# Side-chain preferences of a minibinder for a Cytophagales nuclease domain

The target was a Cytophagales protein containing a Phage-Barnase-EndoU-ColicinE5/D-RelE like nuclease 3 domain.

Target sequence: MQEGLSEFIKESLRQSLPENKQIILGTVPDSIVQQVVIECGIDLTNYMFTIDTYAIRHIMKSHGNPQKKEARGQKAITTDDFELIYQIINDSDVVFYDGKNRIGREVIQFQKRIGDRYIILKEVRNGRKQLALNSMRIIKIKRNQD

The starting minibinder, 68 residues long: MKKLFVARLETWEDVVDYVMFVQRVMADEGGAELFYEEKNGIWYVYFWADSKERFEIDEIEVFDVSEV

Folding the sequences together gives this model.
């Protein structure tokens, strides 16, 4: 039976106690390790992708409001959208070093086109051999009308 | 060397999110040591850290308890 991401997301959003939990999404695949070495000079051998309660709540607070997002051509994040993470962390179109965040940790973007959507993940390298999800955005790909 | 810091927050929802943030940051350093209390409608989150700058997010001011 799954202890899947879907259940963790729902619990993270219902949670009223201040306890940051995490789940492991998977080991960084060899193809991604090679890609990140080439693009960023960072060795992610034996790293894991993770997501924690803080990240889920932060993403929904920042990107989950339809009224704020629609005017900018972005899709408001729903809880179902988190399942897209698996496709991106296993096979990314673009990997990009985004410098260090305000606490001094390296940020790597993972990006992929899925259908009519372009998904951008920001992952933070921590001291425990993890890439911890920090943000997710979904941009709608538009076609010119003729 | 860790010092005791405090952040002032207005709602329980803010406390929950801020405590989770502190826990996320301190996970690399053996976990967070913190407590919180409410006084006169204001929430105070106390935590031990080496410095305050990493914890001043979202316009939340952080103070060294020993300097107040």

The site comprised a target loop running from Gln15 to Asn20, a helical surface bearing Tyr54, Arg57 and Lys61 beside Asp52, and a basic region formed by Arg102, Ile103, Arg105 and the Asn126–Arg128 loop. The binder faced it mainly with its first helix. All structures and outcomes here were computed, and no affinity was measured. Each design introduced binder mutations into the current lead, initially the starting sequence, and was compared with it.

## The first helix and the neighbouring loop

The first design combined Gln23Phe, Arg24Gln, Arg54Tyr and Glu56Phe. On the helix, Gln23 had hydrogen-bonded to the target backbone at Pro18 and Asn20, and Arg24 had paired with the target's Asp52. In the binder's loop, Arg54 had rested on the target's Ile103, and the Glu56 backbone had bonded to its Arg102. Predicted affinity fell. No reliable pose emerged, and the loss could not be assigned to any one mutation.

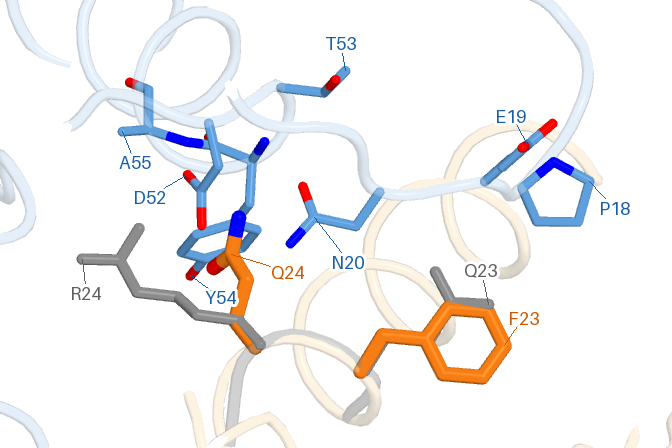
Arg24Gln and Gln23Phe superimposed on the lead's pose near target Pro18, Asn20, Asp52 and Tyr54, with old side chains gray, new ones orange and target residues blue. These views use one predicted model apiece and draw its polar contacts as dashes; the text goes by what most predictions agree on, which may be fewer bonds.

Ala27Ser and Asp28Asn altered a stretch further along the helix. Ala27 had only grazed the target's Arg128, whereas Asp28 had formed salt bridges with Arg105 and Arg128 and a hydrogen bond to the Gly127 backbone. The result was a large predicted loss, with the binder's placement uncertain. Asparagine has aspartate's shape without its charge, so the loss of ion pairing was a plausible cause, although the serine may have contributed.

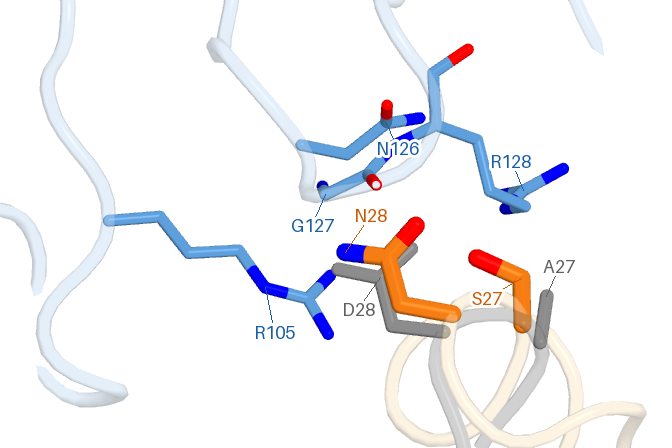
Asp28Asn and Ala27Ser superimposed on the lead's pose beside target Arg105, Gly127 and Arg128.

The next design carried Glu13Met, Asp28Gly, Glu56His and Ile57Ala. Glu13 had paired with the target's Arg57, Asp28 with its Arg105 and Arg128, and the binder's Glu56 and Ile57 had lain by its Arg102. This design ranked far worse and yielded no dependable complex. Removing three acids opposite a basic surface probably weakened the attraction, and glycine may also have loosened the helix.

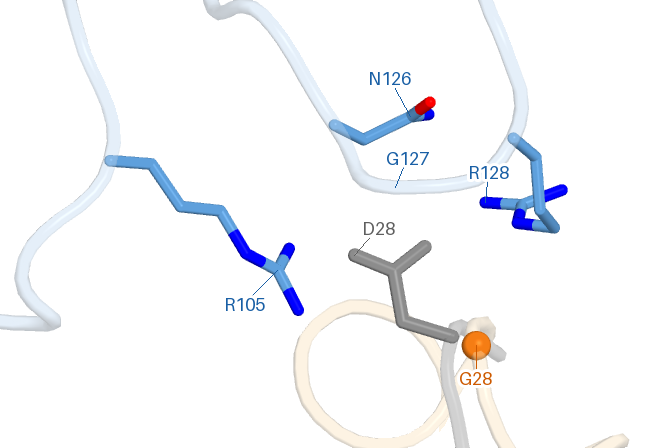
Asp28Gly superimposed on the lead's pose among target Arg105, Asn126, Gly127 and Arg128.

Gln23Phe was then made alone, replacing the amide that bonded to the target backbone at Pro18 and Asn20. It was predicted to diminish binding. No pose could be trusted, but a phenyl ring cannot form those hydrogen bonds, which suggested that this site needed a polar partner.

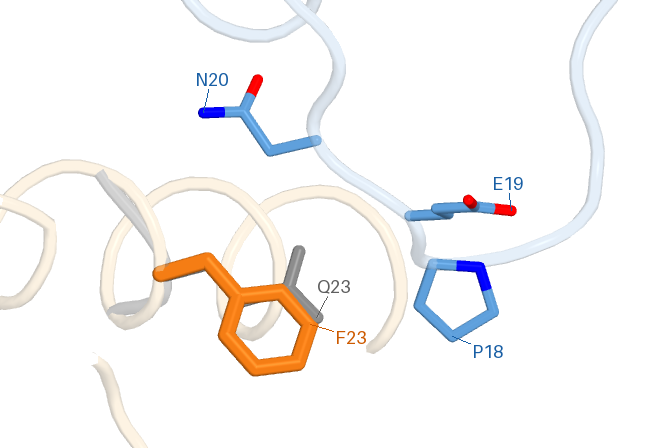
Gln23Phe superimposed on the lead's pose next to target Pro18, Glu19 and Asn20.

Glu56Asn changed the loop residue whose backbone bonded to the target's Arg102. The design was inferior by the score, and its docking was uncertain. The contacts did not explain this, since a backbone bond does not directly require a particular side chain.

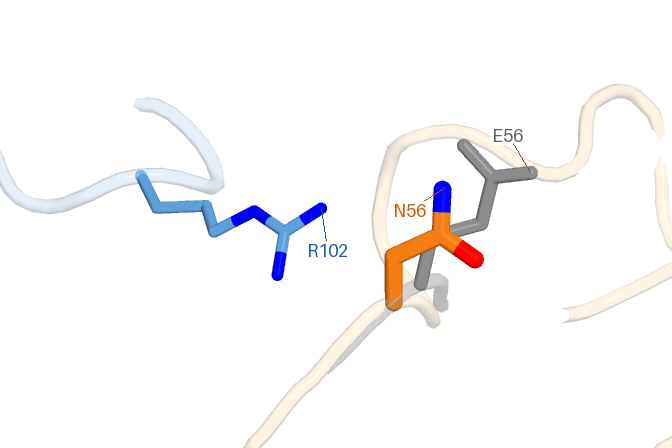
Glu56Asn beside target Arg102.

## The helix face between target Pro18 and Arg128

Arg24Met replaced a residue that had lain against the target's Tyr54, formed a salt bridge with Asp52 and hydrogen-bonded to the Leu133 backbone. Predicted affinity rose sharply, and this design became the current lead. Met24 kept only the packing against the tyrosine, and the binder's Arg54 no longer sat close to the target's like-charged Arg105. Methionine probably supplied nonpolar contact without bringing a positive charge to an arginine-rich surface. The original salt bridge may not have repaid the cost of removing water from its charged groups.

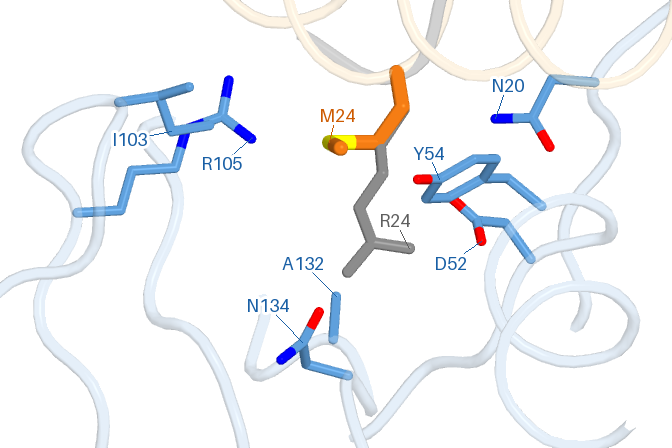
Arg24Met among target Asp52, Tyr54, Ile103 and Arg105.

Glu13Trp and Tyr36Phe were introduced together. In the new lead Glu13 only brushed the target's Arg57, while Tyr36, on the second strand, leaned on the target's Pro18. A large predicted loss followed, without a credible pose. The lost acid, the bulky indole or the missing hydroxyl could each have been responsible.

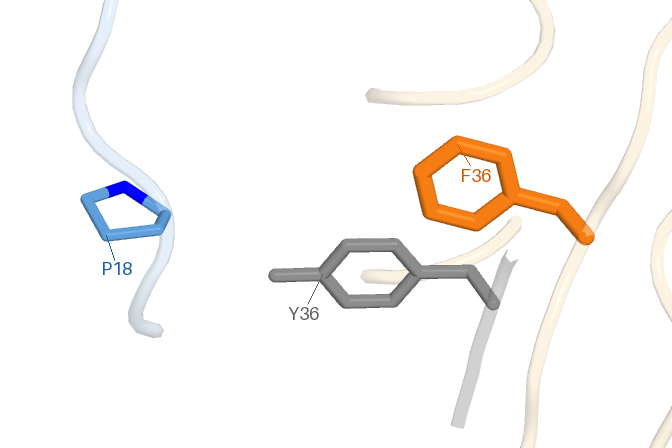
Tyr36Phe beside target Pro18.

Asp28Ile was a single mutation of the aspartate held between the target's Arg105 and Arg128. It ranked far worse, and the binder found no well-defined position. Isoleucine can neither pair with arginine nor hydrogen-bond through its side chain, so a hydrocarbon appeared poorly suited to this charged pocket.

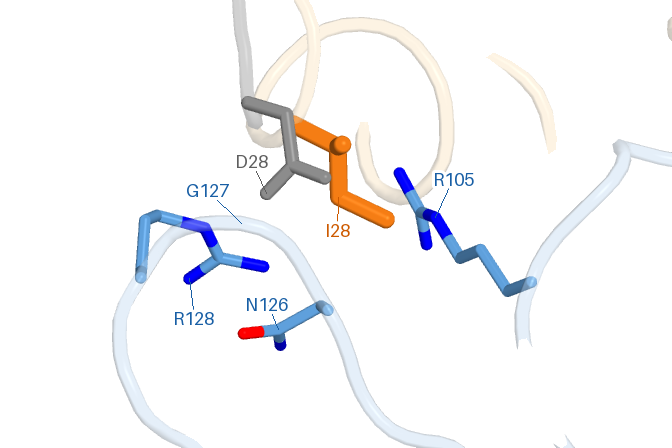
Asp28Ile superimposed on the lead's pose near target Arg105, Gly127 and Arg128.

Val16Ile enlarged a side chain that touched the target's Leu17 and Pro18, and the accompanying Gln23Pro replaced the glutamine bonded to the same loop. The pair was predicted to diminish binding greatly, and no reliable complex was obtained. Proline was the likelier cause, because it removes the side-chain amide and tends to break helices, but the isoleucine was not tested separately.

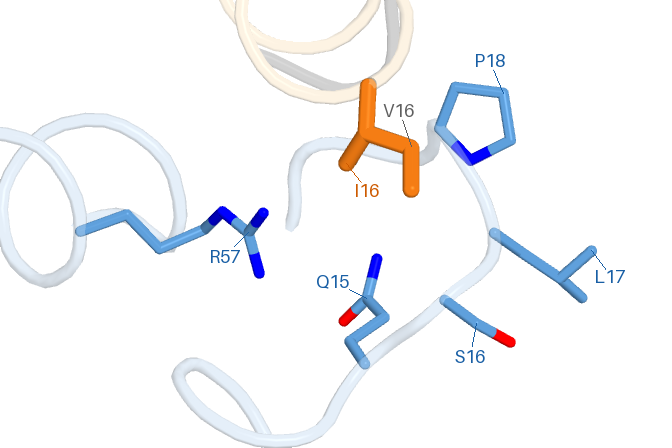
Val16Ile superimposed on the lead's pose by target Leu17, Pro18 and Arg57.

## The centre of the site, around target Tyr54

Met20Ser was combined with Arg54Met. The binder's Met20 had nestled between the target's Pro18–Asn20 segment and its Thr53, Tyr54 and Arg57, while the binder's Arg54 had touched Ile103. Predicted affinity fell steeply. Met54 preserved the Ile103 contact, but Ser20 reached only the target's Asn20 and Tyr54. The helix's other contacts also shifted: Gln23 lost its bond to the target's Pro18, and Val25 left the target's Ile103. Serine probably left the central hollow underfilled.

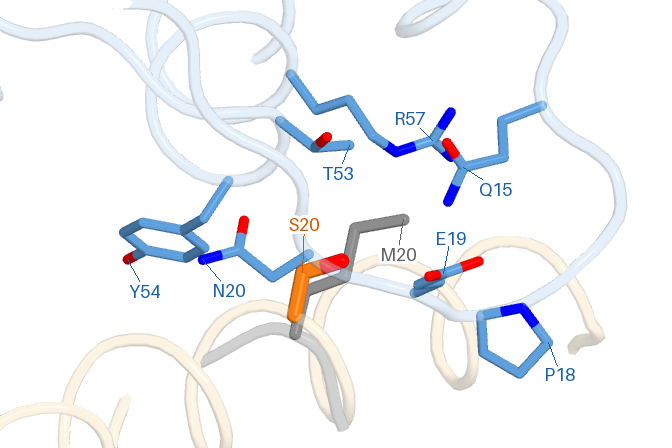
Met20Ser among target Pro18, Asn20, Thr53, Tyr54 and Arg57.

Phe21Leu exchanged the ring that lay against the target's Tyr54 for a branched aliphatic group. The design was far inferior by the score and could not be docked with confidence. Since leucine is also hydrophobic, the size or flat aromatic face of phenylalanine seemed to matter.

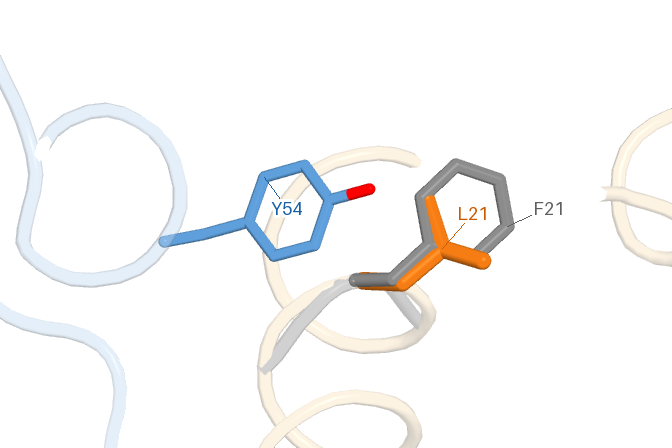
Phe21Leu superimposed on the lead's pose beside target Tyr54.

Met20Ala, made alone, shortened the side chain that spanned the target's Pro18 loop and Tyr54 helix. It brought a large predicted loss and no trustworthy pose. Alanine is favourable in helices, so the missing packing was a likelier explanation than a damaged fold.

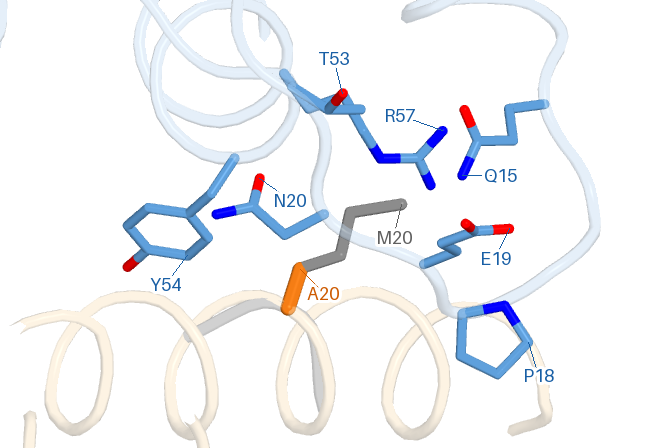
Met20Ala superimposed on the lead's pose near target Pro18, Thr53, Tyr54 and Arg57.

## Polar contacts and the flanks of the centre

Asp28Gln and Glu56Gln replaced two acids with amides. Asp28 had bridged the target's Arg105 and Arg128, and Glu56 had met its Arg102 through the backbone. The design ranked far worse, with an unresolved binding mode. As with asparagine, a polar but neutral group at position 28 appeared insufficient, although the loop mutation may have added to the loss.

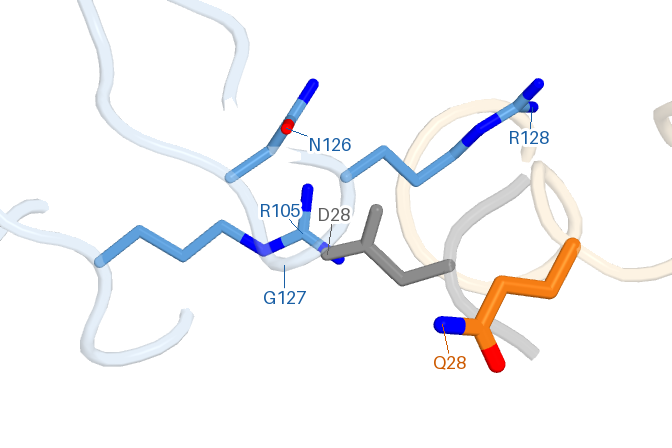
Asp28Gln near target Arg105, Asn126, Gly127 and Arg128.

Val19Met and Phe21Met altered residues that rested on the target's Pro18 and Tyr54, respectively. Predicted affinity dropped sharply, and no pose was dependable. This agreed with a need for a ring at position 21, though the longer side chain at position 19 could also have crowded the proline.

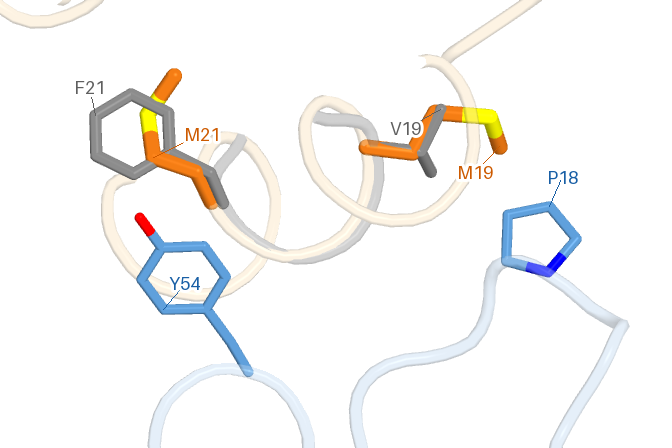
Val19Met and Phe21Met superimposed on the lead's pose beside target Pro18 and Tyr54.

Asp14Glu changed a residue with no persistent target contact, and Gln23Lys changed the one bonded to the target backbone at Pro18 and Asn20. Together they were far inferior by the score. Glu14 likewise made no lasting contact, while Lys23 kept the bond to Pro18 but lost its hold on Asn20. Lysine can only donate hydrogen bonds, so it probably could not replace an amide that both donates and accepts.

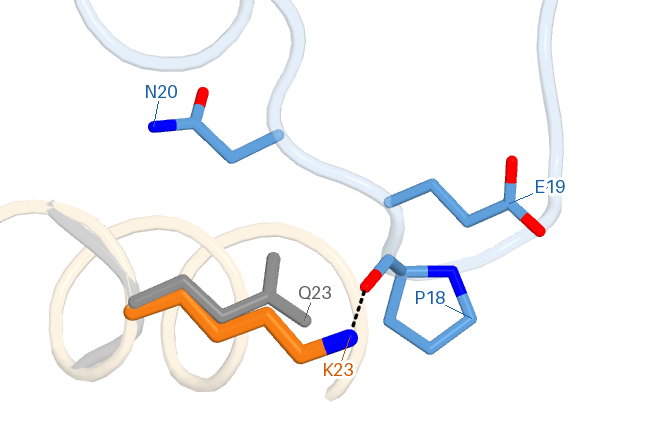
Gln23Lys next to target Pro18, Glu19 and Asn20.

## The periphery and the length of the helix

Arg8Glu and Glu53Arg exchanged charges within the binder. Arg8, on the first strand, had no regular contact with the target, and the backbone of Glu53 had bonded to the target's Arg102. The pair was predicted to boost binding and was carried forward as the current lead. Glu8 remained out of contact and Arg53 only skimmed Arg102. With net charge also unchanged, the gain had no evident explanation in the contacts.

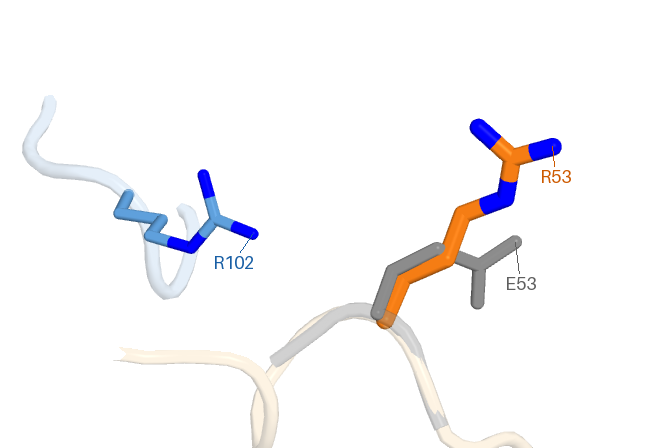
Glu53Arg beside target Arg102.

Trp12Gln, Gln23Asn, Met24Phe and Asp28Tyr spanned the helix. Trp12 had covered the target's Pro18 and bonded to its Ser16 backbone, Gln23 had bonded to the same loop, Met24 had touched its Tyr54, and Asp28 had paired with its Arg105 and Arg128. The outcome was a large predicted loss, with no reliable placement. Removing Asp28 might have sufficed, so little could be inferred about the other mutations.

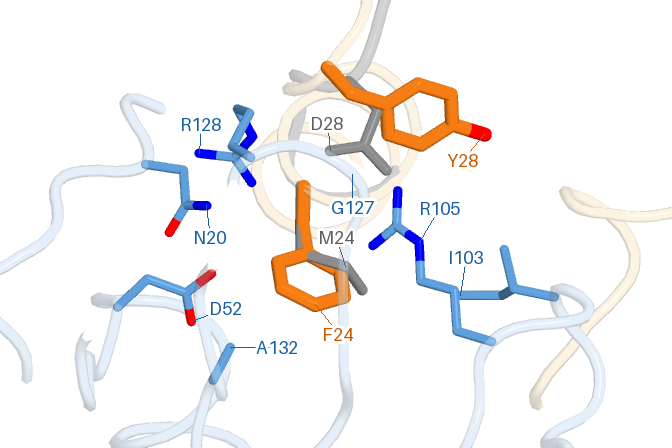
Asp28Tyr and Met24Phe superimposed on the lead's pose near target Asp52, Arg105 and Arg128.

Another design combined Glu13Asp, Phe21Tyr, the reversion Arg53Glu and Glu56Ile. Glu13 by then had no stable target contact, Phe21 lay on the target's Tyr54, and Arg53 and Glu56 met its Arg102, the former only faintly. Predicted affinity rose, making this the current lead. Asp13 formed salt bridges with the target's Arg57 and Lys61, and Ala27 settled against its Arg128. Tyr21 kept the ring contact, Ile56 kept the backbone bond, and Glu53 made no consistent contact. The shorter acid may have been better placed, but no mutation was isolated. Position 56 evidently did not require a charge in this background.

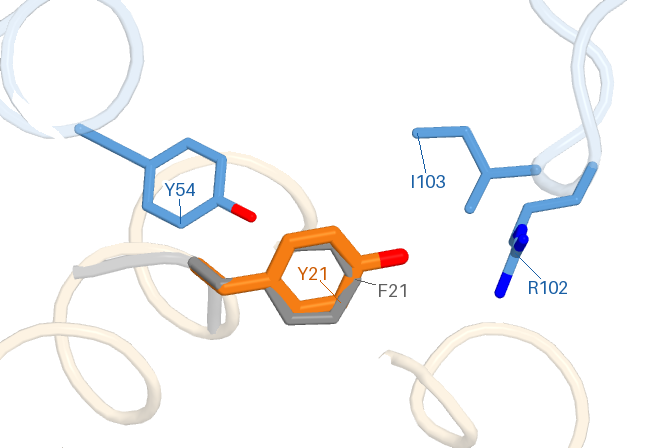
Phe21Tyr near target Tyr54, Arg102 and Ile103.

Asp13Trp, Met20Ser, Met24Tyr and Asp28Glu were then made together. Asp13 and Asp28 had formed salt bridges at opposite ends of the helix, Met20 had filled the centre, and Met24 had touched the target's Tyr54. The design ranked far worse and was not retained. Trp13 traded its ion pairs for packing on the target's Gln15 and Arg57, and Tyr24 reached its Asp52. Ser20 hydrogen-bonded to Arg57 but lost much of the central packing. Glu28 paired with Arg105 but no longer with Arg128, and the binder's Asp17 lost its bridge to Arg57. The new contacts apparently could not offset an underfilled centre and diminished charge pairing.

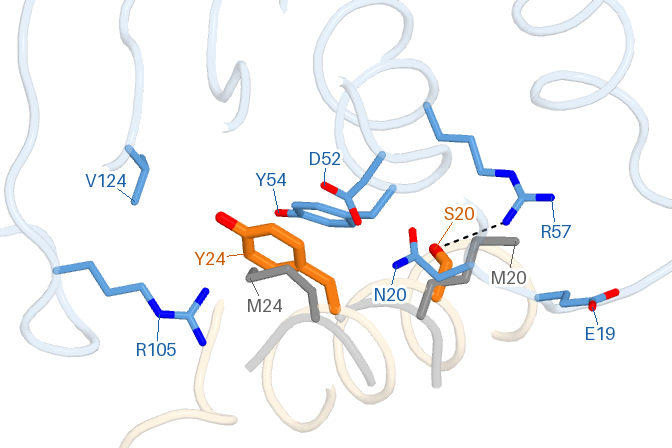
Met20Ser and Met24Tyr among target Asn20, Asp52, Tyr54 and Arg57.

## What the target favoured

The best design carried Arg8Glu, Glu13Asp, Phe21Tyr, Arg24Met and Glu56Ile. It ranked far better than the starting sequence, and its interface was predicted with confidence.

Its sequence was: MKKLFVAELETWDDVVDYVMYVQMVMADEGGAELFYEEKNGIWYVYFWADSKERFIIDEIEVFDVSEV

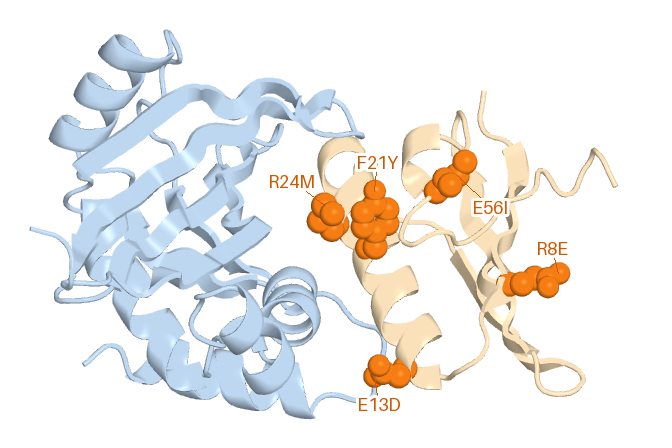
The final complex, with the target pale blue, the binder pale orange and the side chains that differ from the start as orange spheres.

The predictions favoured a helix with a nonpolar centre and acidic ends. In the centre, the binder's Met20 filled the space between the target's Pro18 loop and Tyr54 helix. Against that tyrosine, position 21 suited an aromatic ring, and position 24 suited methionine much better than arginine. Gln23 supplied an amide for the target backbone at Pro18 and Asn20.

At one end, Asp28 paired with the target's Arg105 and Arg128, and every design that replaced it ranked far worse. At the other, Asp13 and Asp17 met the target's Arg57 and Lys61. The binder's Trp12, Val16, Val19 and Tyr36 surrounded the target's Pro18, although none was varied alone, and the loop facing Arg102 gave no simple rule.

The predictions argued against small residues at binder position 20, aliphatic ones at 21, replacement of the glutamine at 23, a return to arginine at 24 and loss of the short acid at 28.